# Side-chain recognition between a nanobody and a DUF7662 protein

The target was a DUF7662 domain-containing protein from Caulobacteraceae.

Target sequence: MAKYAPLASFLRRQKRAEVDLTFRDIERIVGGILPKAAAVDGWWRSDPSGPVMPQHIAFADAGFVAEPQTRAETVHFVRLDPARSISDAEKAEDRSGTS

Starting nanobody, numbered sequentially along the chain: QVQLVETGGGLVQPGGSLRLSCTASGFTFGALTMNWVRQAPGKGLEWLSGITPLGGITYYADSVKGRFTISRDNAKNTLYLQMNSLQPDDTAVYFCAKENYGLIGRRYIGTLAIWGQGTQVTVSS

Structure prediction before any mutation:
Amino acid sequence: MAKYAPLASFLRRQKRAEVDLTFRDIERIVGGILPKAAAVDGWWRSDPSGPVMPQHIAFADAGFVAEPQTRAETVHFVRLDPARSISDAEKAEDRSGTS
Amino acid sequence: QVQLVETGGGLVQPGGSLRLSCTASGFTFGALTMNWVRQAPGKGLEWLSGITPLGGITYYADSVKGRFTISRDNAKNTLYLQMNSLQPDDTAVYFCAKENYGLIGRRYIGTLAIWGQGTQVTVSS
């Protein structure tokens, strides 16, 4: 969290629901170089069953989810809307047996 | 194994207060946004409040805004809901909920999961 606290602060100040940042933008914001692992989509995306990572906590605590475009070295951040999530879950029922 | 255990419910008079607790285990509590929901008799689930992993943002449904306060203590793996100015319409079973977030084609996707028995809150004279 501490390394990515500046990114969380930046995202909290944004008024738009979607924010696009380049890796270079993110490095300027955090004041450091992104790890080699950031070249892989999995480093950016939350996985409910996967390991907890500091960047995921930072995005979530700022109220955002990350969608990477790693080949373009950009990340698309989308603001969470918990009320809308409940509404979508109640309307969309997945009974395919995949869960 | 994920477990969520809600406590603190009970019978209270209109205008009264209760503090609910939810103790979590089986996952990294401090990594996830947590929520409170309730289910009144014969009705569906109603989302009430949410709090981000470190408490950076809190969210409230209009029906409880100003009366309920969500908080968390990550060292104790515990989520709280302080409920003030309770009215008969607040009578329900209250659940804490773990929510998983993701995106599909820039669309926000979240699922609500409830693992506990809930705690009954009854507001009656």
């Amino acid at each position: 969290m501490a390394k990515y606290a500046p990114l969380a602060s930046f995202l909290r100040r944004q008024k738009r629901a979607e924010v696009d940042l380049t890796f270079r933008d993110i490095e300027r914001i955090v004041g450091g170089i992104l790890p080699k692992a950031a070249a892989v989509d999995g480093w950016w995306r939350s996985d409910p069953s996967g390991p907890v990572m500091p960047q995921h906590i930072a995005f979530a605590d700022a109220g955002f989810v990350a969608e990477p475009q790693t080949r373009a070295e950009t990340v698309h951040f989308v603001r969470l809307d918990p009320a809308r999530s409940i509404s979508d879950a109640e309307k969309a029922e997945d009974r395919s047996g995949t869960s | 194994q994920v477990q969520l255990v809600e406590t603190g419910g009970g019978l209270v008079q209109p205008g009264g207060s209760l503090r609910l607790s939810c103790t979590a285990s089986g996952f990294t509590f401090g990594a996830l946004t947590m929520n409170w929901v309730r289910q009144a008799p014969g009705k569906g689930l109603e989302w009430l409040s949410g709090i981000t992993p470190l408490g950076g943002i809190t969210y409230y449904a209009d029906s409880v805004k100003g009366r309920f306060t969500i908080s968390r203590d990550n060292a104790k793996n515990t989520l709280y809901l302080q409920m003030n100015s309770l009215q008969p319409d607040d009578t329900a079973v209250y659940f804490c909920a773990k929510e998983n977030y993701g995106l599909i084609g820039r669309r926000y996707i979240g699922t609500l999961a409830i693992w506990g028995q809930g705690t009954q809150v009854t507001v009656s004279s």

All structures were predicted, and all changes in binding were computed from them rather than measured.

## The CDR2 edge and the neighboring loops

The first variant, Ile57→Thr, was predicted to bind worse than the starting design, which remained the reference. In CDR2, the isoleucine had rested against target Ala62. Threonine instead hydrogen-bonded to the backbone of target Asp61, and binder Trp47 left target Ala83. The polar contact apparently did not repay the loss of nonpolar packing.

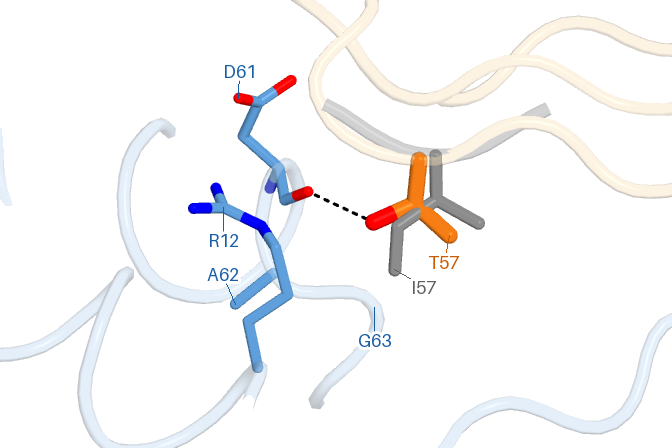
Ile57→Thr, with the old side chain in gray, the new one in orange, and target Arg12, Asp61, Ala62 and Gly63 in blue. Only one of the repeated predictions is pictured each time, with dashes for its possible hydrogen bonds; only those that persist from model to model count as bonds in the text.

Asn100→Pro/Arg106→Gln, in CDR3, was computed to be unfavorable. Neither original residue had a steady partner. Proline reached target Ser85 and Ile86, and glutamine grazed target Arg84, but the binder shifted, separating its Tyr108 from target Leu80 and its Leu112 from target Ile86. Those hydrophobic losses may have outweighed the gains.

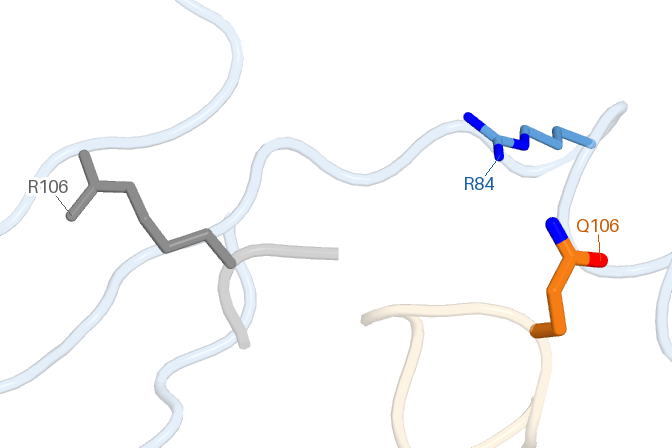
Arg106→Gln beside target Arg84, with the old binder laid onto the new pose.

Leu32→Tyr/Tyr101→Pro was superior by the score and became the reference. Two positions without stable contacts now met target valines: Tyr32 in CDR1 lay against Val52, and Pro101 in CDR3 against Val65. Binder Tyr59 also gained target Leu80, while binder Thr52 lost target Ala60. Covering nonpolar surface with rings plausibly helped, though neither substitution was tested alone.

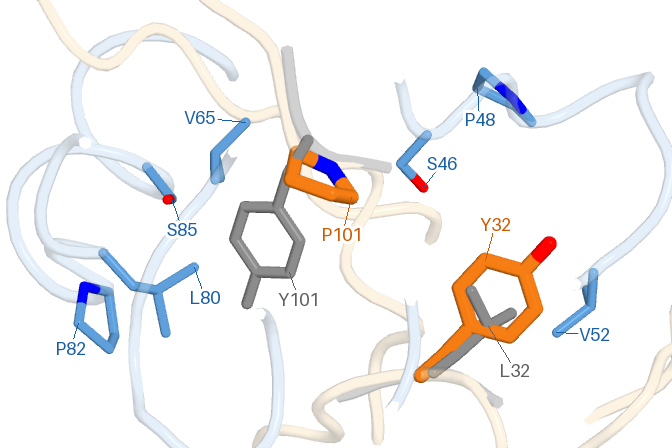
Leu32→Tyr/Tyr101→Pro among target residues including Val52, Val65 and Leu80.

## The CDR2 turn and target Asp61

For Gly30→Val/Pro53→Tyr, the predicted effect was strongly negative. Binder Gly30 had brushed the target's Ile57, and binder Pro53 had fitted against Ala60 and Asp61 on a target helix. The variant could not be placed reliably, so crowding by the larger side chains was only a possible explanation.

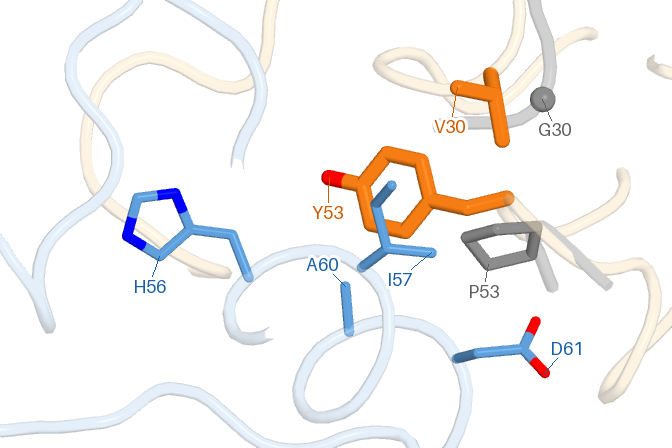
Gly30→Val/Pro53→Tyr with target His56, Ile57, Ala60 and Asp61.

Pro53→Ser/Ile109→Leu was predicted to bind far worse. Serine replaced the proline's packing with hydrogen bonds to the backbone of target Ile57 and Asp61. In CDR3, residue 109 gave up target Asp88 for a glancing contact with Leu80. The binder moved, gaining some contacts but pulling its Leu103 off target Val65 and Glu67. Loss of the compact, rigid proline ring may have contributed.

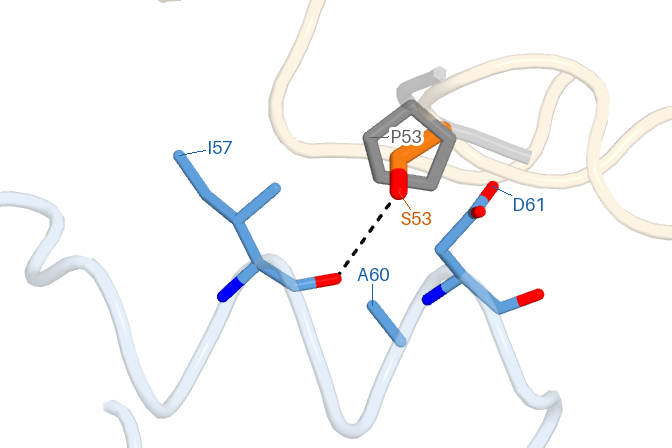
Pro53→Ser beside target Ile57, Ala60 and Asp61.

Thr52→Asn was computed to be highly unfavorable. Like threonine, asparagine touched target Asp61 and hydrogen-bonded to its side chain and backbone. The damage lay nearby: the backbones of binder Gly55 and Gly56 lost their bonds to Asp61, and binder Ile57 left target Ala62. The longer side chain probably kept its own bonds at the expense of the turn's fit around the aspartate.

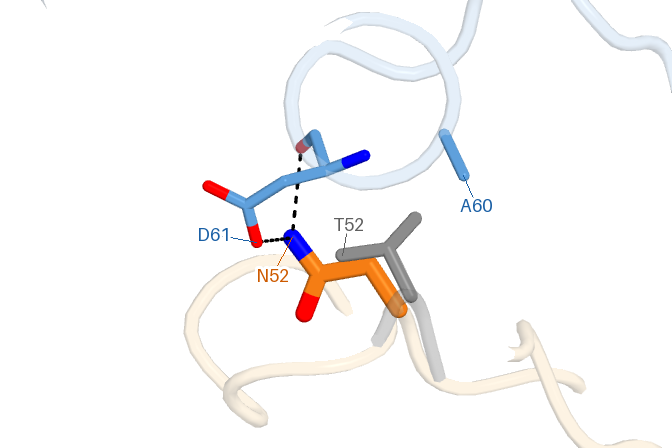
Thr52→Asn beside target Ala60 and Asp61.

Thr52→Asn/Ile57→Lys was far inferior by the score. The original residues had held target Asp61 and Ala62, but no dependable binding geometry emerged for their replacements. Because Asn52 alone had already been very costly, the lysine's share could not be judged.

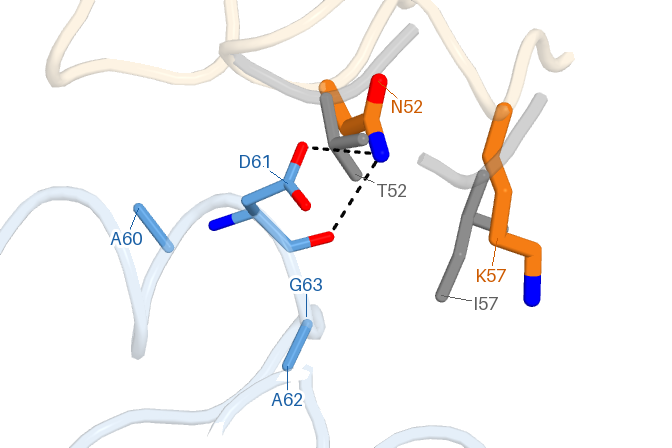
Thr52→Asn/Ile57→Lys with target Ala60, Asp61, Ala62 and Gly63.

Gly55→His/Gly110→Asp had a large negative predicted effect. Binder Gly55 had bonded through its backbone to target Asp61, while Gly110 in CDR3 had skimmed target Ser85 and Asp88. The new complex was too uncertain to supply contacts. Histidine might have strained a turn suited to glycine, or the added carboxylate might have repelled Asp88.

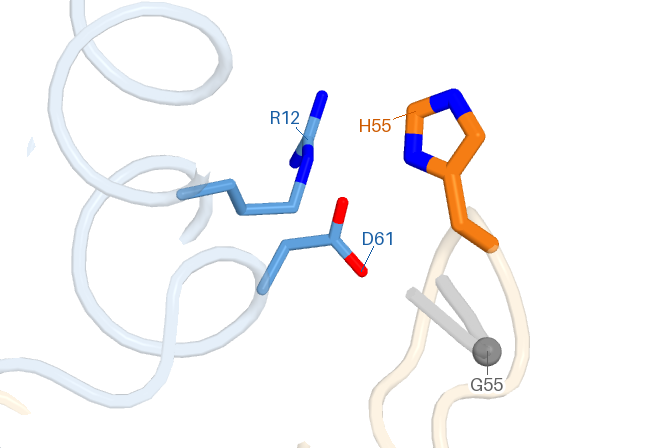
Gly55→His near target Arg12 and Asp61.

## The target's strands and adjoining loop

Ile57→Arg/Tyr108→Asp was predicted to bind worse. Arginine traded packing against target Ala62 for a hydrogen bond to the backbone of target Arg12, and came near the like charge of target Arg79. In CDR3, Tyr108 had covered target Val65 and Leu80, whereas aspartate found no lasting partner in the shifted complex. Both repulsion and lost aromatic packing were plausible costs.

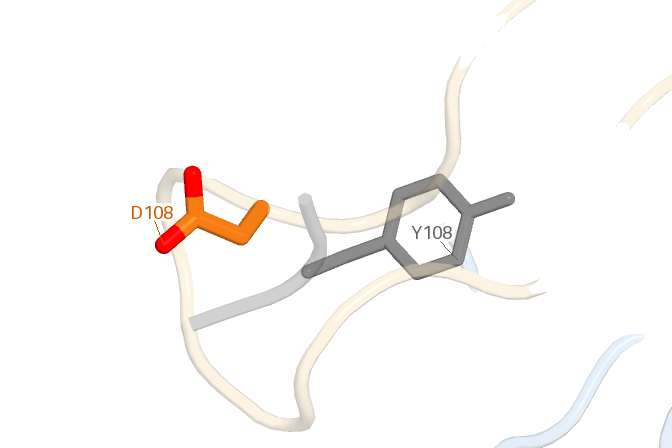
Tyr108→Asp, with the old binder laid onto the new pose.

Asn35→Leu, in CDR1, was computed to be roughly neutral and was not carried forward. Leucine turned a marginal contact with target Pro82 into firmer packing. Binder Val37 gained target Ile86 and binder Thr52 regained target Ala60, but binder Ile109 lost target Asp88. The added packing brought no clear net benefit.

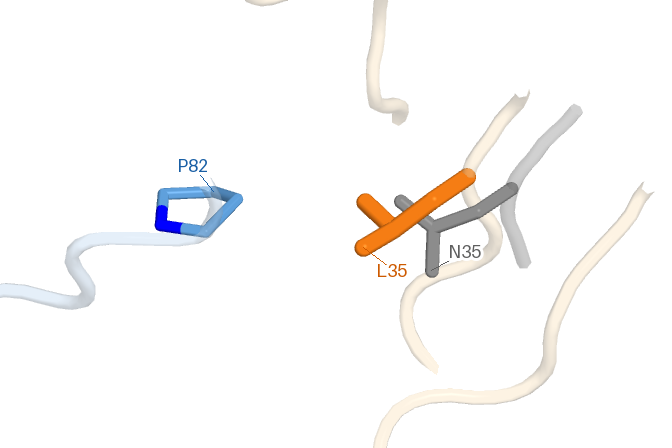
Asn35→Leu beside target Pro82.

Arg106→Lys was predicted to bind better and joined Tyr32 and Pro101 in the reference. In the preceding reference, the arginine had formed salt bridges with target Glu18 and Asp20 and a hydrogen bond with His76. Lysine kept none of these. The binder settled differently, its Trp47 moving from target Pro82 and Ile86 to Arg84, and its Glu99 forming a salt bridge with that same arginine. The benefit seemed indirect: releasing one set of contacts may have allowed a better overall placement.

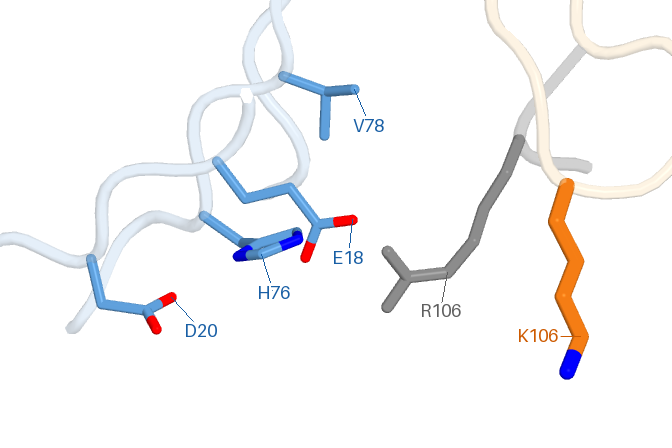
Arg106→Lys with target Glu18, Asp20, His76 and Val78.

Tyr108→Thr was inferior to this new reference by the score. The tyrosine had spanned target Val65, Glu67 and Val78, hydrogen-bonded to Glu67, and paired its backbone with that of target Asp81. Threonine made only faint contact with target Val78 through Asp81, and binder Glu99 lost its packing against target Arg84. A hydroxyl on a short side chain evidently could not replace one carried by a broad ring.

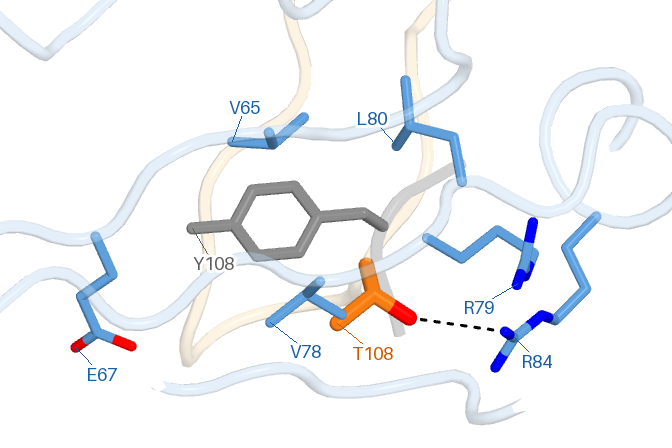
Tyr108→Thr among target residues including Val65, Glu67, Val78 and Leu80.

## CDR3 and the target segment around Arg84

The predicted effect of Asn100→Thr/Ile104→Ser was positive, and both substitutions entered the reference. Binder position 100 had no persistent contact before or after, and serine merely gave up the isoleucine's light touch on target Ser85. The contacts did not explain the gain.

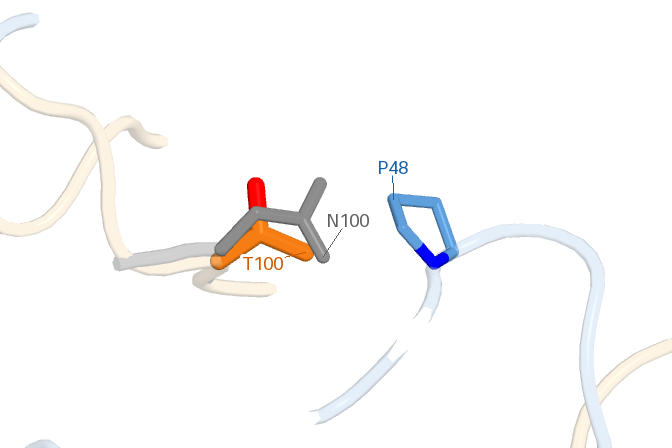
Asn100→Thr near target Pro48.

Leu112→Phe was computed to be unfavorable. Leucine had nestled against target Arg84 and Ile86 while its backbone hydrogen-bonded to those of target Ser85 and Ser87. Phenylalanine retained only the Ile86 contact as the binder shifted. The bulkier ring probably prevented the close approach that backbone pairing requires.

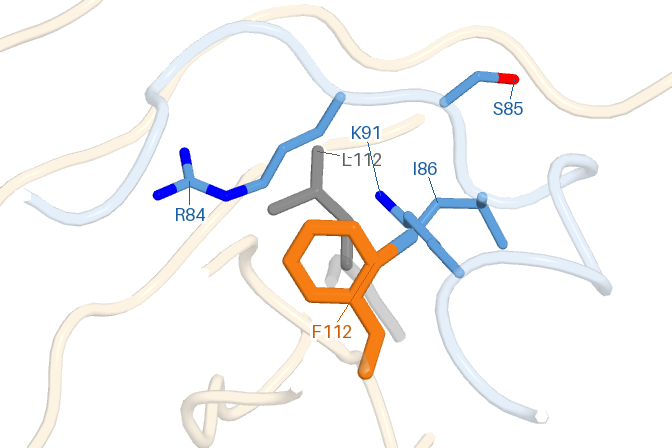
Leu112→Phe with target Arg84, Ser85, Ile86 and Lys91.

Glu99→Met/Arg107→Gly was predicted to bind worse. It removed the salt bridges from binder Glu99 to target Arg84 and from binder Arg107 to target Asp81. Methionine lay against target Leu80 and Pro82, glycine scarcely reached Arg84, and in the altered pose binder Tyr108 lost target Glu67. New nonpolar contacts appeared to be a poor exchange for complementary charges.

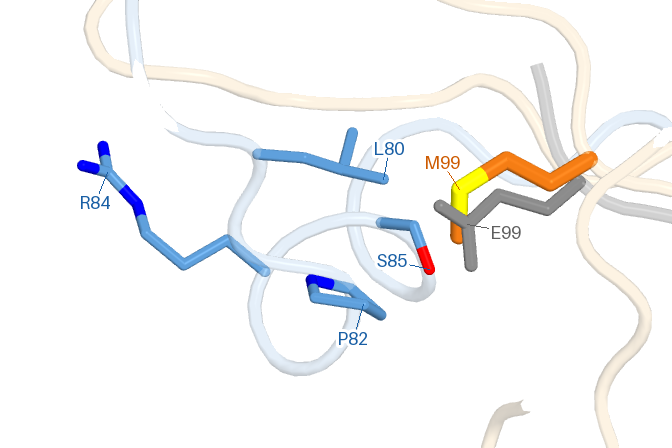
Glu99→Met with target Leu80, Pro82, Arg84 and Ser85.

By the score, Tyr108→Glu/Gly110→Leu was greatly inferior. Of the tyrosine's broad network, glutamate kept only target Val65. Leucine met target Leu80 but forfeited the glycine's backbone bond to target Ser85. The binder was displaced, and its Glu99 parted from target Arg84. The result agreed with the other replacements of Tyr108, although bulk at position 110 may have added to the cost.

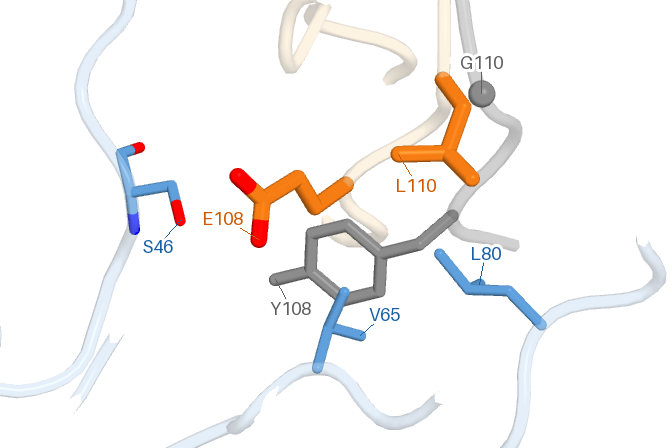
Tyr108→Glu/Gly110→Leu with target Ser46, Val65 and Leu80, the old binder laid onto the new pose.

## CDR2 and CDR3 together

Gly56→Ala/Leu112→Phe had a negative predicted effect. Alanine touched target Arg12 but lacked the glycine's backbone bond to target Asp61, and phenylalanine held none of the leucine's contacts. As the pose changed, framework Leu45 left target Ile86 and binder Thr52 lost its bond to the Asp61 backbone. Phe112 had been unfavorable alone, so the alanine's own effect remained uncertain.

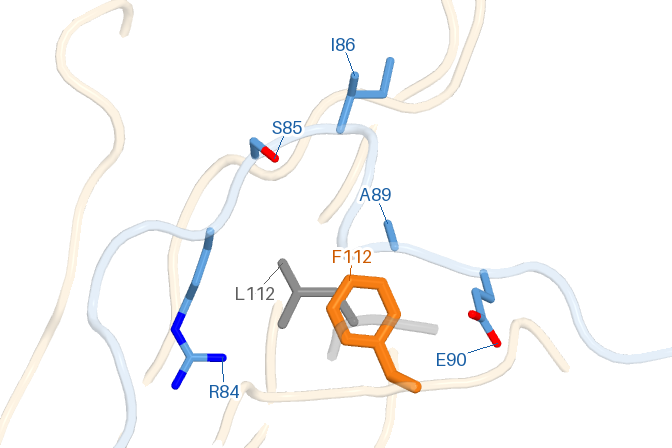
Leu112→Phe among target residues including Arg84, Ser85, Ile86 and Glu90.

Ile57→Val/Gly110→Ala was computed to be unfavorable. Valine preserved the packing against target Arg12 and Ala62, and the alanine backbone still bonded to target Ser85, though no longer to its main chain. The binder nevertheless shifted, and target Asp81 lost its salt bridge with binder Arg107 and its backbone pairing with binder Tyr108. Small changes in volume seemed enough to disturb the alignment of CDR3.

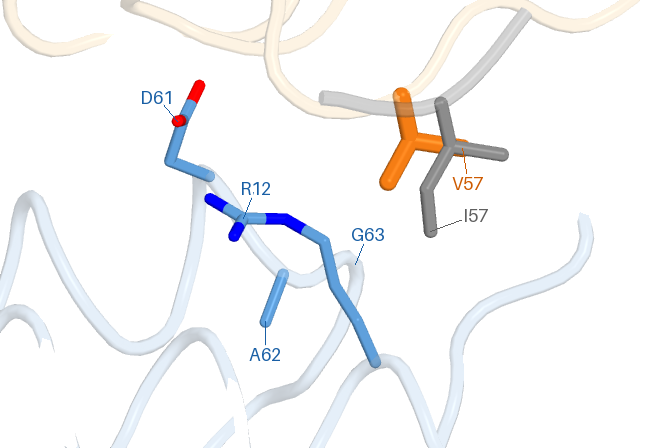
Ile57→Val with target Arg12, Asp61, Ala62 and Gly63.

## The whole interface

The best design overall carried Leu32→Tyr/Asn100→Thr/Tyr101→Pro/Ile104→Ser/Arg106→Lys. It was predicted to bind far better than the starting nanobody, and its interface was modelled with confidence.

Final sequence: QVQLVETGGGLVQPGGSLRLSCTASGFTFGAYTMNWVRQAPGKGLEWLSGITPLGGITYYADSVKGRFTISRDNAKNTLYLQMNSLQPDDTAVYFCAKETPGLSGKRYIGTLAIWGQGTQVTVSS

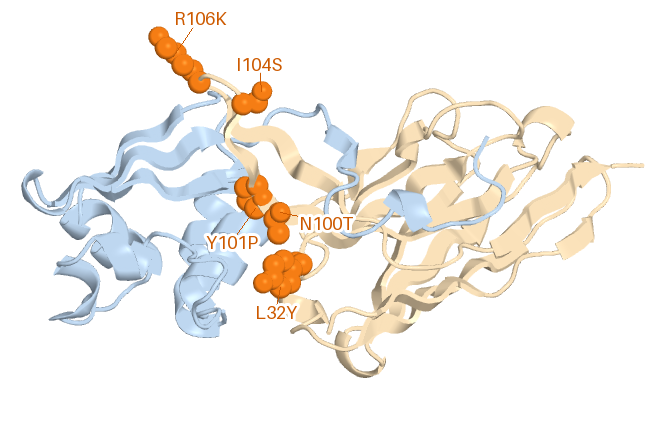
The final complex, with the target in pale blue, the binder in pale orange, and side chains that differ from the start as orange spheres.

The predictions favored a binder that enclosed target Asp61 in a compact CDR2 turn, with a short hydroxyl side chain at Thr52, a rigid ring at Pro53, and backbone hydrogen bonds from Leu54, Gly55 and Gly56. No variant improved on the nonpolar isoleucine at binder position 57. The rings of binder Tyr32 and Pro101, favored as a pair, covered target Val52 and Val65.

In CDR3, the predictions favored aromatic Tyr108 across the target's strands, and acidic Glu99 and basic Arg107 opposite target Arg84 and Asp81. Glycine at binder position 110 and leucine at 112 suited backbone pairing along target Ser85 to Ser87, while framework Val37, Leu45 and Trp47 supplied packing around target Ile86 and Arg84. At binder position 106, lysine was preferred to arginine despite having no steady contact.

The changes to avoid, by these predictions, were added bulk in the CDR2 turn or at binder positions 110 and 112, small or acidic replacements for Tyr108, and joint removal of the charges at 99 and 107. A new local contact seldom compensated for disturbing the backbone hydrogen bonds around it.